# A minibinder against a dodecin domain-containing protein

The starting design was an 82-residue minibinder that laid its third and fourth helices against a dodecin domain-containing protein from Cyanobacteriota. Every complex described here was modelled, and every outcome was predicted from those models rather than measured.

Target sequence: MTTLEKLLQVLSDGDWHSTEELVQEVGHRFSATIHVARQRGDRIEKRRCDRHQFEYRLLVTANR

Starting binder: SKEIEKLAEKVGKFVAKEIKSGNYDSKDVRKKAKKKFGLSKKEAKAALDILEDNLDIFIKYPELVPEIFSETFAIVLLMLNQ

Modelled complex:
């Protein structure tokens, strides 16, 4: 399974996932994979949840 | 792409130095790196994202900064320069 497929699988529930979780599930370089996903048109949001902690979520497509 | 890898290595070493000195202000590190290395707006944003995404591990294990930051940043720089 590619790192992109792992990322999208983790984010598929549409909920916020921590960067710590993404390191564990996708890898330490997951930030580059986020960039790939966004370049392809995936709508991925980032939010700060603490001074040094961030989360990502995938916005579910409306055309389902 | 040796030039991109060298730039990513230099920026990663700079980030490691900032973290080791106690500077955990990711936006400030981005601002300094952008100026010092002549990064574009998009390149500086990528550096900020990578730093933010790994900040808690970099604070705990600053020795990992050059490896993890530099490899990830090189990948994004290659994408941005294509």
């Amino acid at each position: 399974m590619t790192t992109l497929e792992k990322l999208l699988q983790v984010l598929s529930d549409g909920d916020w996932h921590s960067t710590e979780e993404l390191v564990q599930e996708v890898g330490h370089r997951f930030s580059a994979t986020i960039h790939v996903a966004r370049q392809r048109g995936d709508r991925i949001e980032k939010r700060r949840c603490d001074r040094h902690q961030f989360e990502y979520r995938l916005l579910v497509t409306a055309n389902r | 792409s040796k030039e991109i890898e060298k730039l990513a290595e230099k920026v990663g070493k700079f980030v490691a130095k900032e973290i080791k000195s106690g500077n955990y202000d990711s936006k400030d590190v981005r601002k300094k790196a952008k100026k010092k290395f002549g990064l574009s707006k998009k390149e500086a944003k990528a550096a900020l994202d990578i730093l933010e995404d790994n900040l808690d591990i970099f604070i705990k294990y600053p020795e990992l900064v050059p490896e993890i930051f530099s490899e990830t940043f090189a990948i994004v720089l290659l994408m941005l320069n294509q």

Helix 3 made the more polar part of the interface. Its Asp49, Glu52 and Asp53 formed salt bridges with target Lys46, while Leu55 and Ile59 rested on target His52. Along helix 4, Ile68, Glu71, Thr72, Ile75, Val76 and Met79 followed the target's His28–Arg29 loop and the helix after it. Each mutant was made from, and compared with, the best design so far, called the incumbent.

## Helix 4 along the target's loop and helix

The helix 4 mutation p.Thr72Phe gave a large predicted loss. Threonine had nestled against target Arg29, Ser31 and Ala32, and with phenylalanine the binder could not be placed reliably. The ring was probably too bulky for so close an approach.

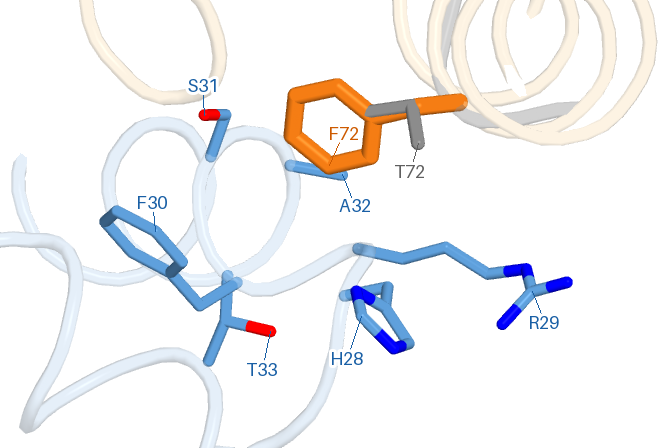
Binder p.Thr72Phe laid onto the incumbent's pose, with the old side chain gray, the new one orange and target His28 through Thr33 blue. Only one of the repeated predictions is pictured each time, with dashes for its possible hydrogen bonds; the discussion ignores those that don't recur across predictions.

Roughly a turn earlier, p.Ile68Glu was predicted to impair binding severely. Isoleucine had leaned on target His28, whereas the mutant had no well-defined docking. A carboxylate is costly to strip of water and may have been a poor substitute for nonpolar surface against that ring.

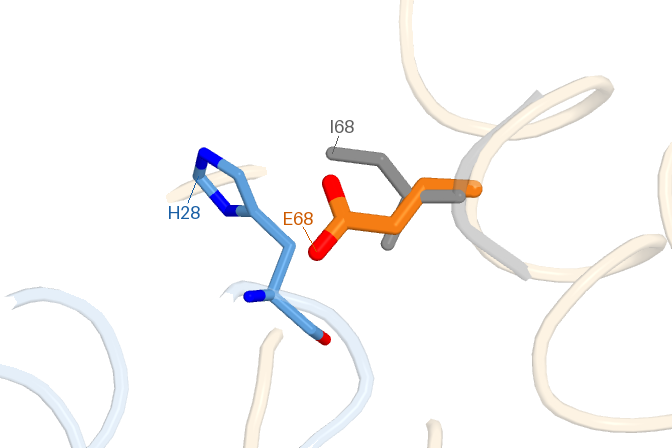
Binder p.Ile68Glu overlaid on the incumbent's pose beside target His28.

Near the end of helix 4, p.Met79Phe was predicted to be highly damaging. Methionine had lain against target His35 and Val36, and no trustworthy complex emerged without it. Both side chains are hydrophobic, which suggested that methionine's slim, flexible shape was what suited this surface.

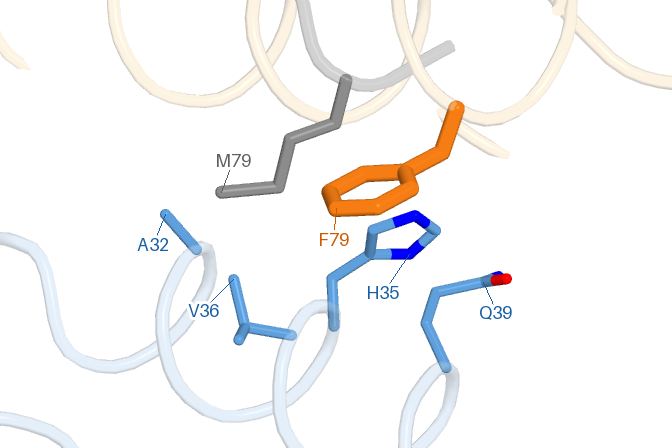
Binder p.Met79Phe with target Ala32, His35, Val36 and Gln39.

A plain predicted loss followed p.Val76Gln. This helix 4 valine had fitted against target Ala32 and His35, but the mutant's placement was uncertain. A longer, polar side chain presumably found little to bond with over an alanine methyl group. The starting design remained the incumbent.

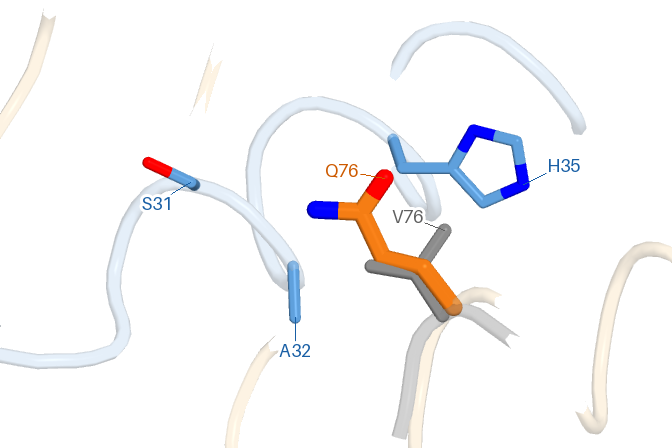
Binder p.Val76Gln facing target Ser31, Ala32 and His35.

## The centre of the interface and the target's strands

Together, p.Asp53Ala in helix 3 and p.Glu67Met in helix 4 produced a large predicted loss. Binder Asp53 had made a backbone hydrogen bond with target Thr19, hydrogen-bonded to target Ser31 and Tyr56, and sat against target Phe30, besides its salt bridge. Binder Glu67 had no consistent partner. The mutant did not dock convincingly. Removing the aspartate's polar network was the likelier cause, though neither mutation was tested alone.

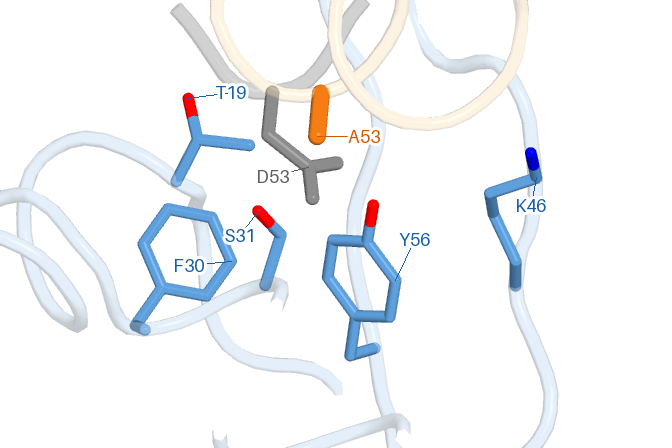
Binder p.Asp53Ala among target Thr19, Phe30, Ser31, Lys46 and Tyr56.

In helix 4, p.Ile75Val was predicted to impair binding greatly. Isoleucine had reached target Ala32, and removing a single carbon left the binding mode unresolved. Valine may have fallen short of the small alanine, although that contact hardly explained the size of the effect.

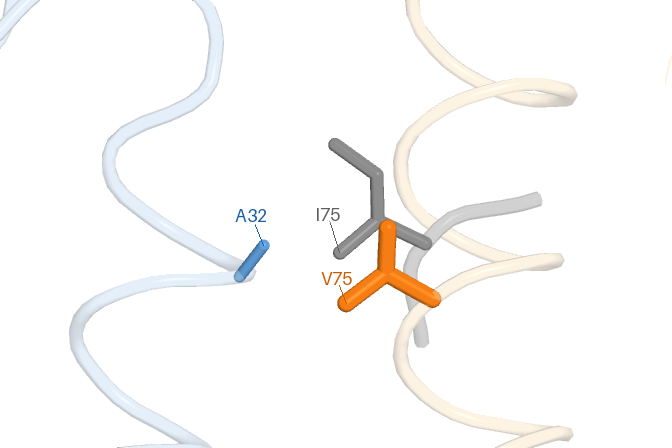
Binder p.Ile75Val opposite target Ala32.

The helix 3 pair p.Glu52His and p.Asp53Thr was predicted to be severely damaging. Binder Glu52 had lain across target Lys46 and Phe54, pairing its charge with the lysine. No dependable complex was obtained. Histidine would have given up that charge, and branched threonine probably could not reproduce aspartate's hydrogen-bond geometry, but their effects could not be separated.

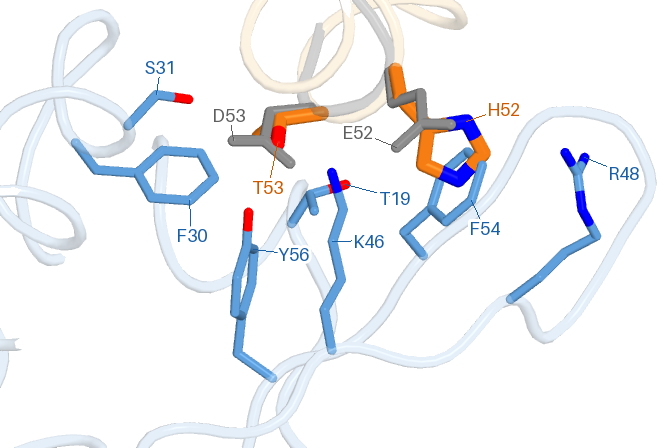
Binder p.Glu52His and p.Asp53Thr on the incumbent's pose, with target Thr19, Phe30, Ser31, Lys46, Arg48, Phe54 and Tyr56.

On its own, p.Asp53Leu brought a large predicted loss. Leucine resembles aspartate in outline, but its side chain cannot hydrogen-bond to target Ser31, Lys46 or Tyr56. The mutant found no clear seat, plausibly because it would have covered those polar groups without satisfying them.

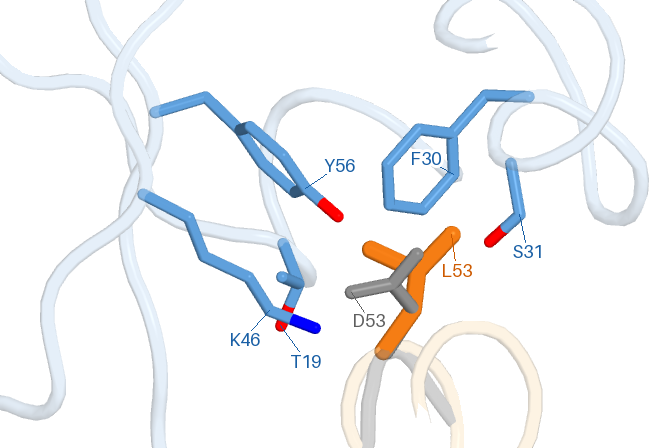
Binder p.Asp53Leu superposed on the incumbent's pose amid target Thr19, Phe30, Ser31, Lys46 and Tyr56.

Next door, p.Glu52Asp was predicted to be very damaging. The charge was preserved, yet the complex became poorly defined. Glutamate's extra methylene apparently mattered for reaching target Lys46 while lying on target Phe54.

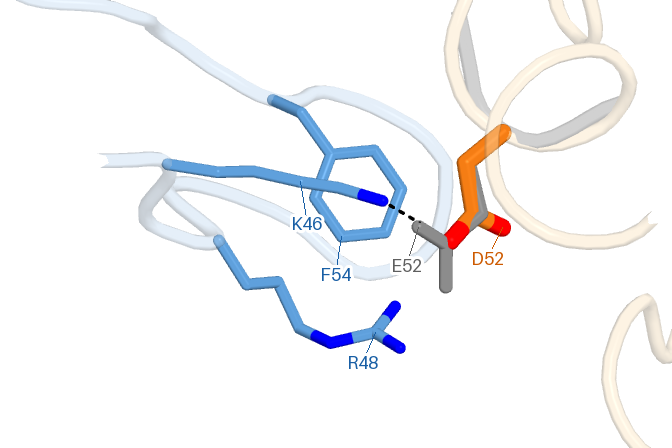
Binder p.Glu52Asp near target Lys46, Arg48 and Phe54.

## The rim and the target's histidines

Combining p.Tyr24Thr, in a binder loop, with p.Leu80Ala, late in helix 4, led to a large predicted loss. The tyrosine had only grazed target His52, and the leucine target His35, so the contacts did not explain why the mutant lacked a reliable placement. The smaller side chains may have supported the binder's own fold less well. The starting design was still the incumbent.

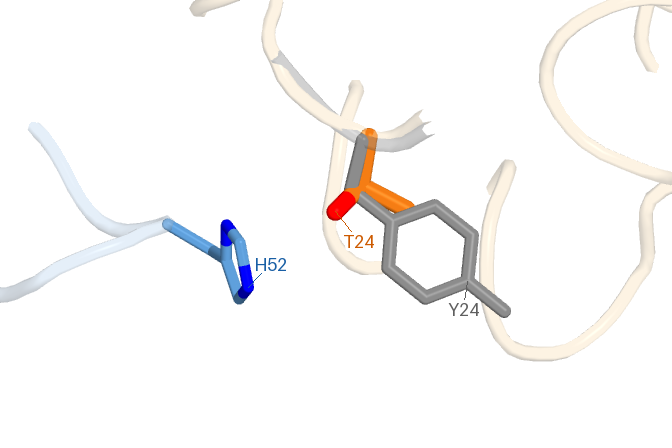
Binder p.Tyr24Thr set on the incumbent's pose near target His52.

Early in helix 4, p.Leu64Arg gave a large predicted gain. Leucine had made no lasting contact with the target, whereas arginine lay against target His28 and hydrogen-bonded to it. Its long stem and polar tip seemed to extend the interface to a partner that leucine had left unused. This mutant became the incumbent.

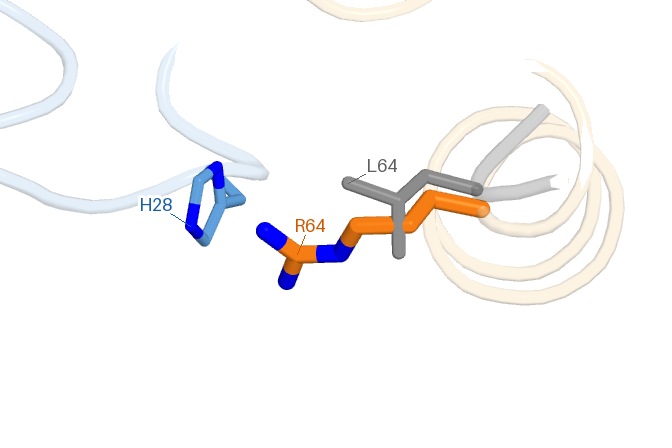
Binder p.Leu64Arg beside target His28.

The loop mutation p.Tyr24Leu was predicted to be tolerated, with essentially no change. Leucine brushed target His52 as lightly as tyrosine had, suggesting that neither the ring nor the hydroxyl was needed in this background. It was not carried forward.

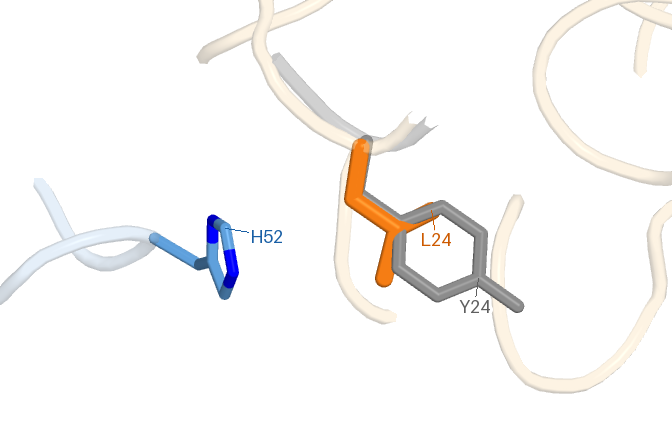
Binder p.Tyr24Leu next to target His52.

## Around target Lys46 and Ser31

Back in helix 3, p.Glu52Lys was predicted to impair binding drastically. It put a positive charge where glutamate had paired with target Lys46, close to target Arg48, and no credible docking remained. Repulsion was a likely contributor. Taken with the aspartate mutant, this pointed to a need for both negative charge and reach.

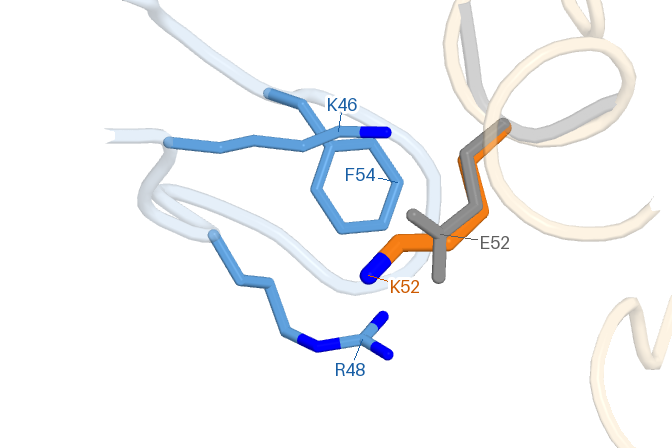
Binder p.Glu52Lys laid onto the incumbent's pose by target Lys46, Arg48 and Phe54.

In helix 4, p.Thr72Asn was predicted to be advantageous. Asparagine kept threonine's contacts with target Arg29 and Ala32, gave up that with Ser31, and hydrogen-bonded to the target backbone at His28 and Ala32. Binder Asp53 also settled against target Ser31, and binder Ile75 against target Arg29. A compact amide seemed able to satisfy backbone groups in a space too tight for phenylalanine. The mutation joined Arg64 in the incumbent.

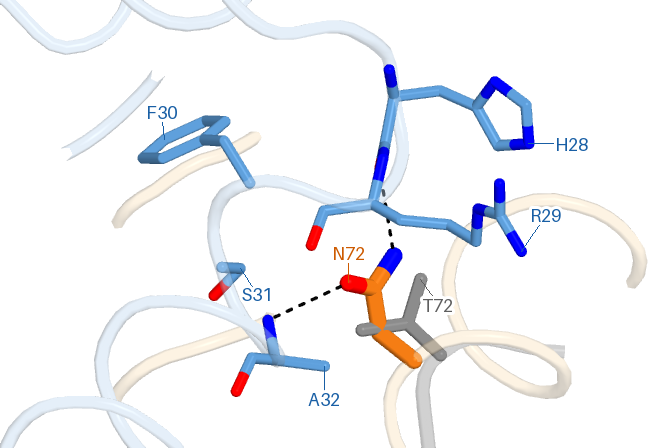
Binder p.Thr72Asn along target His28 through Ala32.

A large predicted loss came with p.Ile50Gln in helix 3. Isoleucine had only skimmed target Ser31. Glutamine hydrogen-bonded to that serine, while binder Asn72 lost its contact with target Arg29. These shifts did not fully explain the outcome, but the new bond may not have repaid a disturbance to nearby packing. The incumbent kept Ile50.

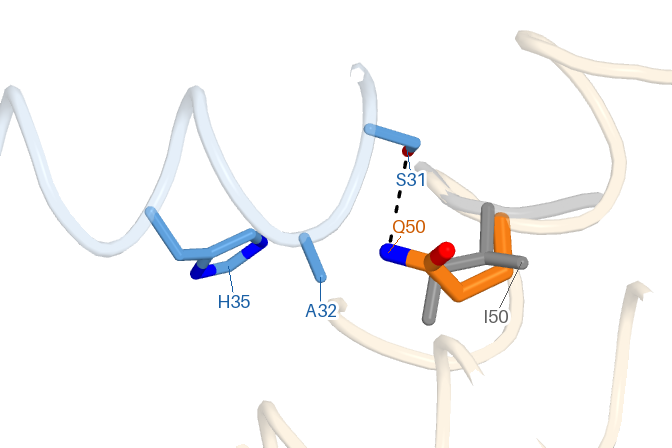
Binder p.Ile50Gln with target Ser31, Ala32 and His35.

## Helix 3 near target Phe30 and Glu20

The double mutant p.Asn54His with p.Leu55Ile was predicted to improve binding. Binder Asn54 had made only glancing contact with target Val23 and Ser31. Histidine instead rested on target Phe30 and hydrogen-bonded to the backbone of target His28. Binder Ile55 met target His52 as leucine had, and binder Glu52 gained a salt bridge with target Arg48. A ring able both to pack and to hydrogen-bond was a plausible explanation, but neither mutation was isolated. Both entered the incumbent.

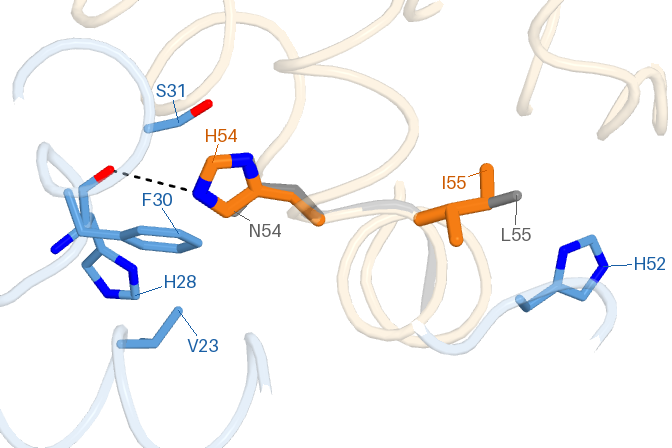
Binder p.Asn54His and p.Leu55Ile with target Val23, His28, Phe30, Ser31 and His52.

Pairing p.Asp53Asn with p.Asp56Pro left predicted binding about unchanged. Asparagine preserved the hydrogen bonds to target Thr19, Ser31 and Tyr56, and replaced the salt bridge to target Lys46 with a hydrogen bond. Proline lay against target Glu20, where binder Asp56 had brought like charges together.

Elsewhere, binder His54 traded its bond to the target His28 backbone for packing on that residue and a bond to target Ser31. Binder Asp49 let go of target His35, and binder Lys27 approached the similarly charged target Arg48. Shape and hydrogen bonding thus appeared more important than charge at binder position 53, although the proline could have masked a cost. Neither mutation was kept.

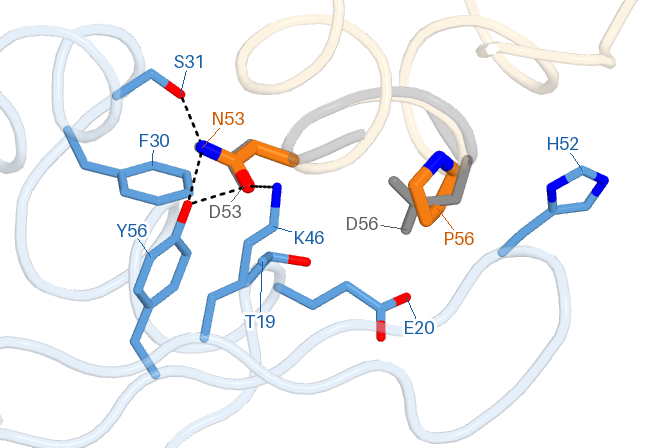
Binder p.Asp53Asn and p.Asp56Pro with target Thr19, Glu20, Phe30, Ser31, Lys46, His52 and Tyr56.

## Helix 4 beside target Arg29

The mutation p.Glu71Thr was predicted to be roughly neutral. Glutamate had formed a salt bridge with target Arg29 in the starting design but scarcely reached it in the incumbent, so there was probably little to lose. Threonine sat against the arginine, while binder Lys27 again drew near target Arg48. The incumbent was retained.

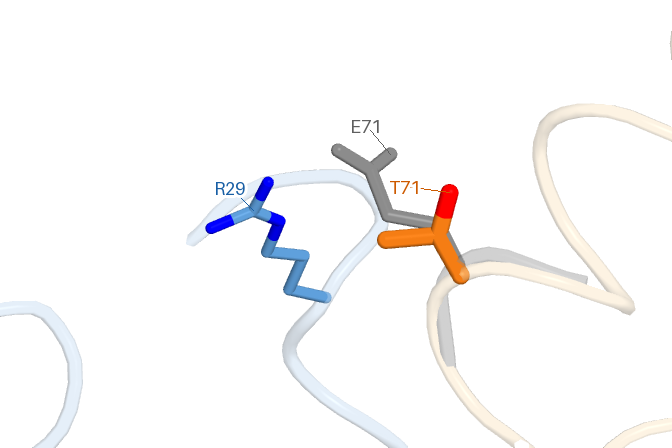
Binder p.Glu71Thr beside target Arg29.

## The interface as a whole

The best design carried p.Asn54His, p.Leu55Ile, p.Leu64Arg and p.Thr72Asn. It showed a large predicted gain over the start, and its interface was modelled with confidence.

Final binder: SKEIEKLAEKVGKFVAKEIKSGNYDSKDVRKKAKKKFGLSKKEAKAALDILEDHIDIFIKYPERVPEIFSENFAIVLLMLNQ

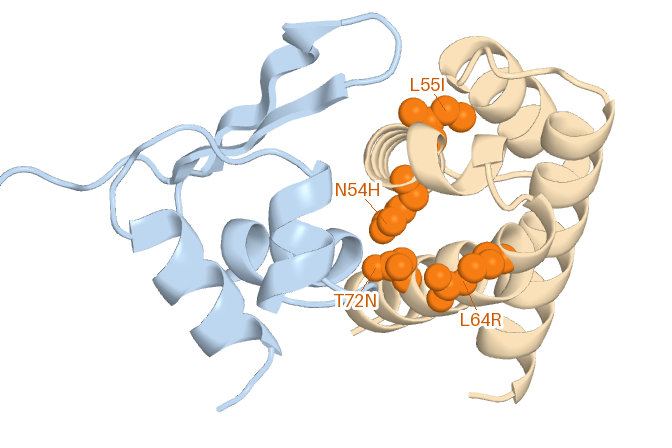
The whole final complex, with the target pale blue, the binder pale orange and side chains that differ from the start as orange spheres.

On binder helix 3, the predictions favored closely fitted polar groups: a full-length glutamate at 52 for target Lys46 and Arg48, and an aspartate at 53 for the site formed by target Thr19, Ser31, Lys46 and Tyr56. Asparagine was tolerated at 53 when accompanied by Pro56. Binder His54 and Ile55 were favored as a pair, against target Phe30 and His52 respectively.

On helix 4, they favored arginine at 64 to reach target His28 and a small amide at 72 to bond with the target backbone. Around these, binder Ile68, Ile75, Val76 and Met79 supplied nonpolar surface for target His28, Ala32, His35 and Val36. Binder positions 24 and 71 allowed some variation.

The predictions argued against phenylalanine at binder positions 72 and 79, against glutamine at 50 and 76 or glutamate at 68, against shortening 52 or 75, and against a positive charge at 52 or a nonpolar side chain at 53.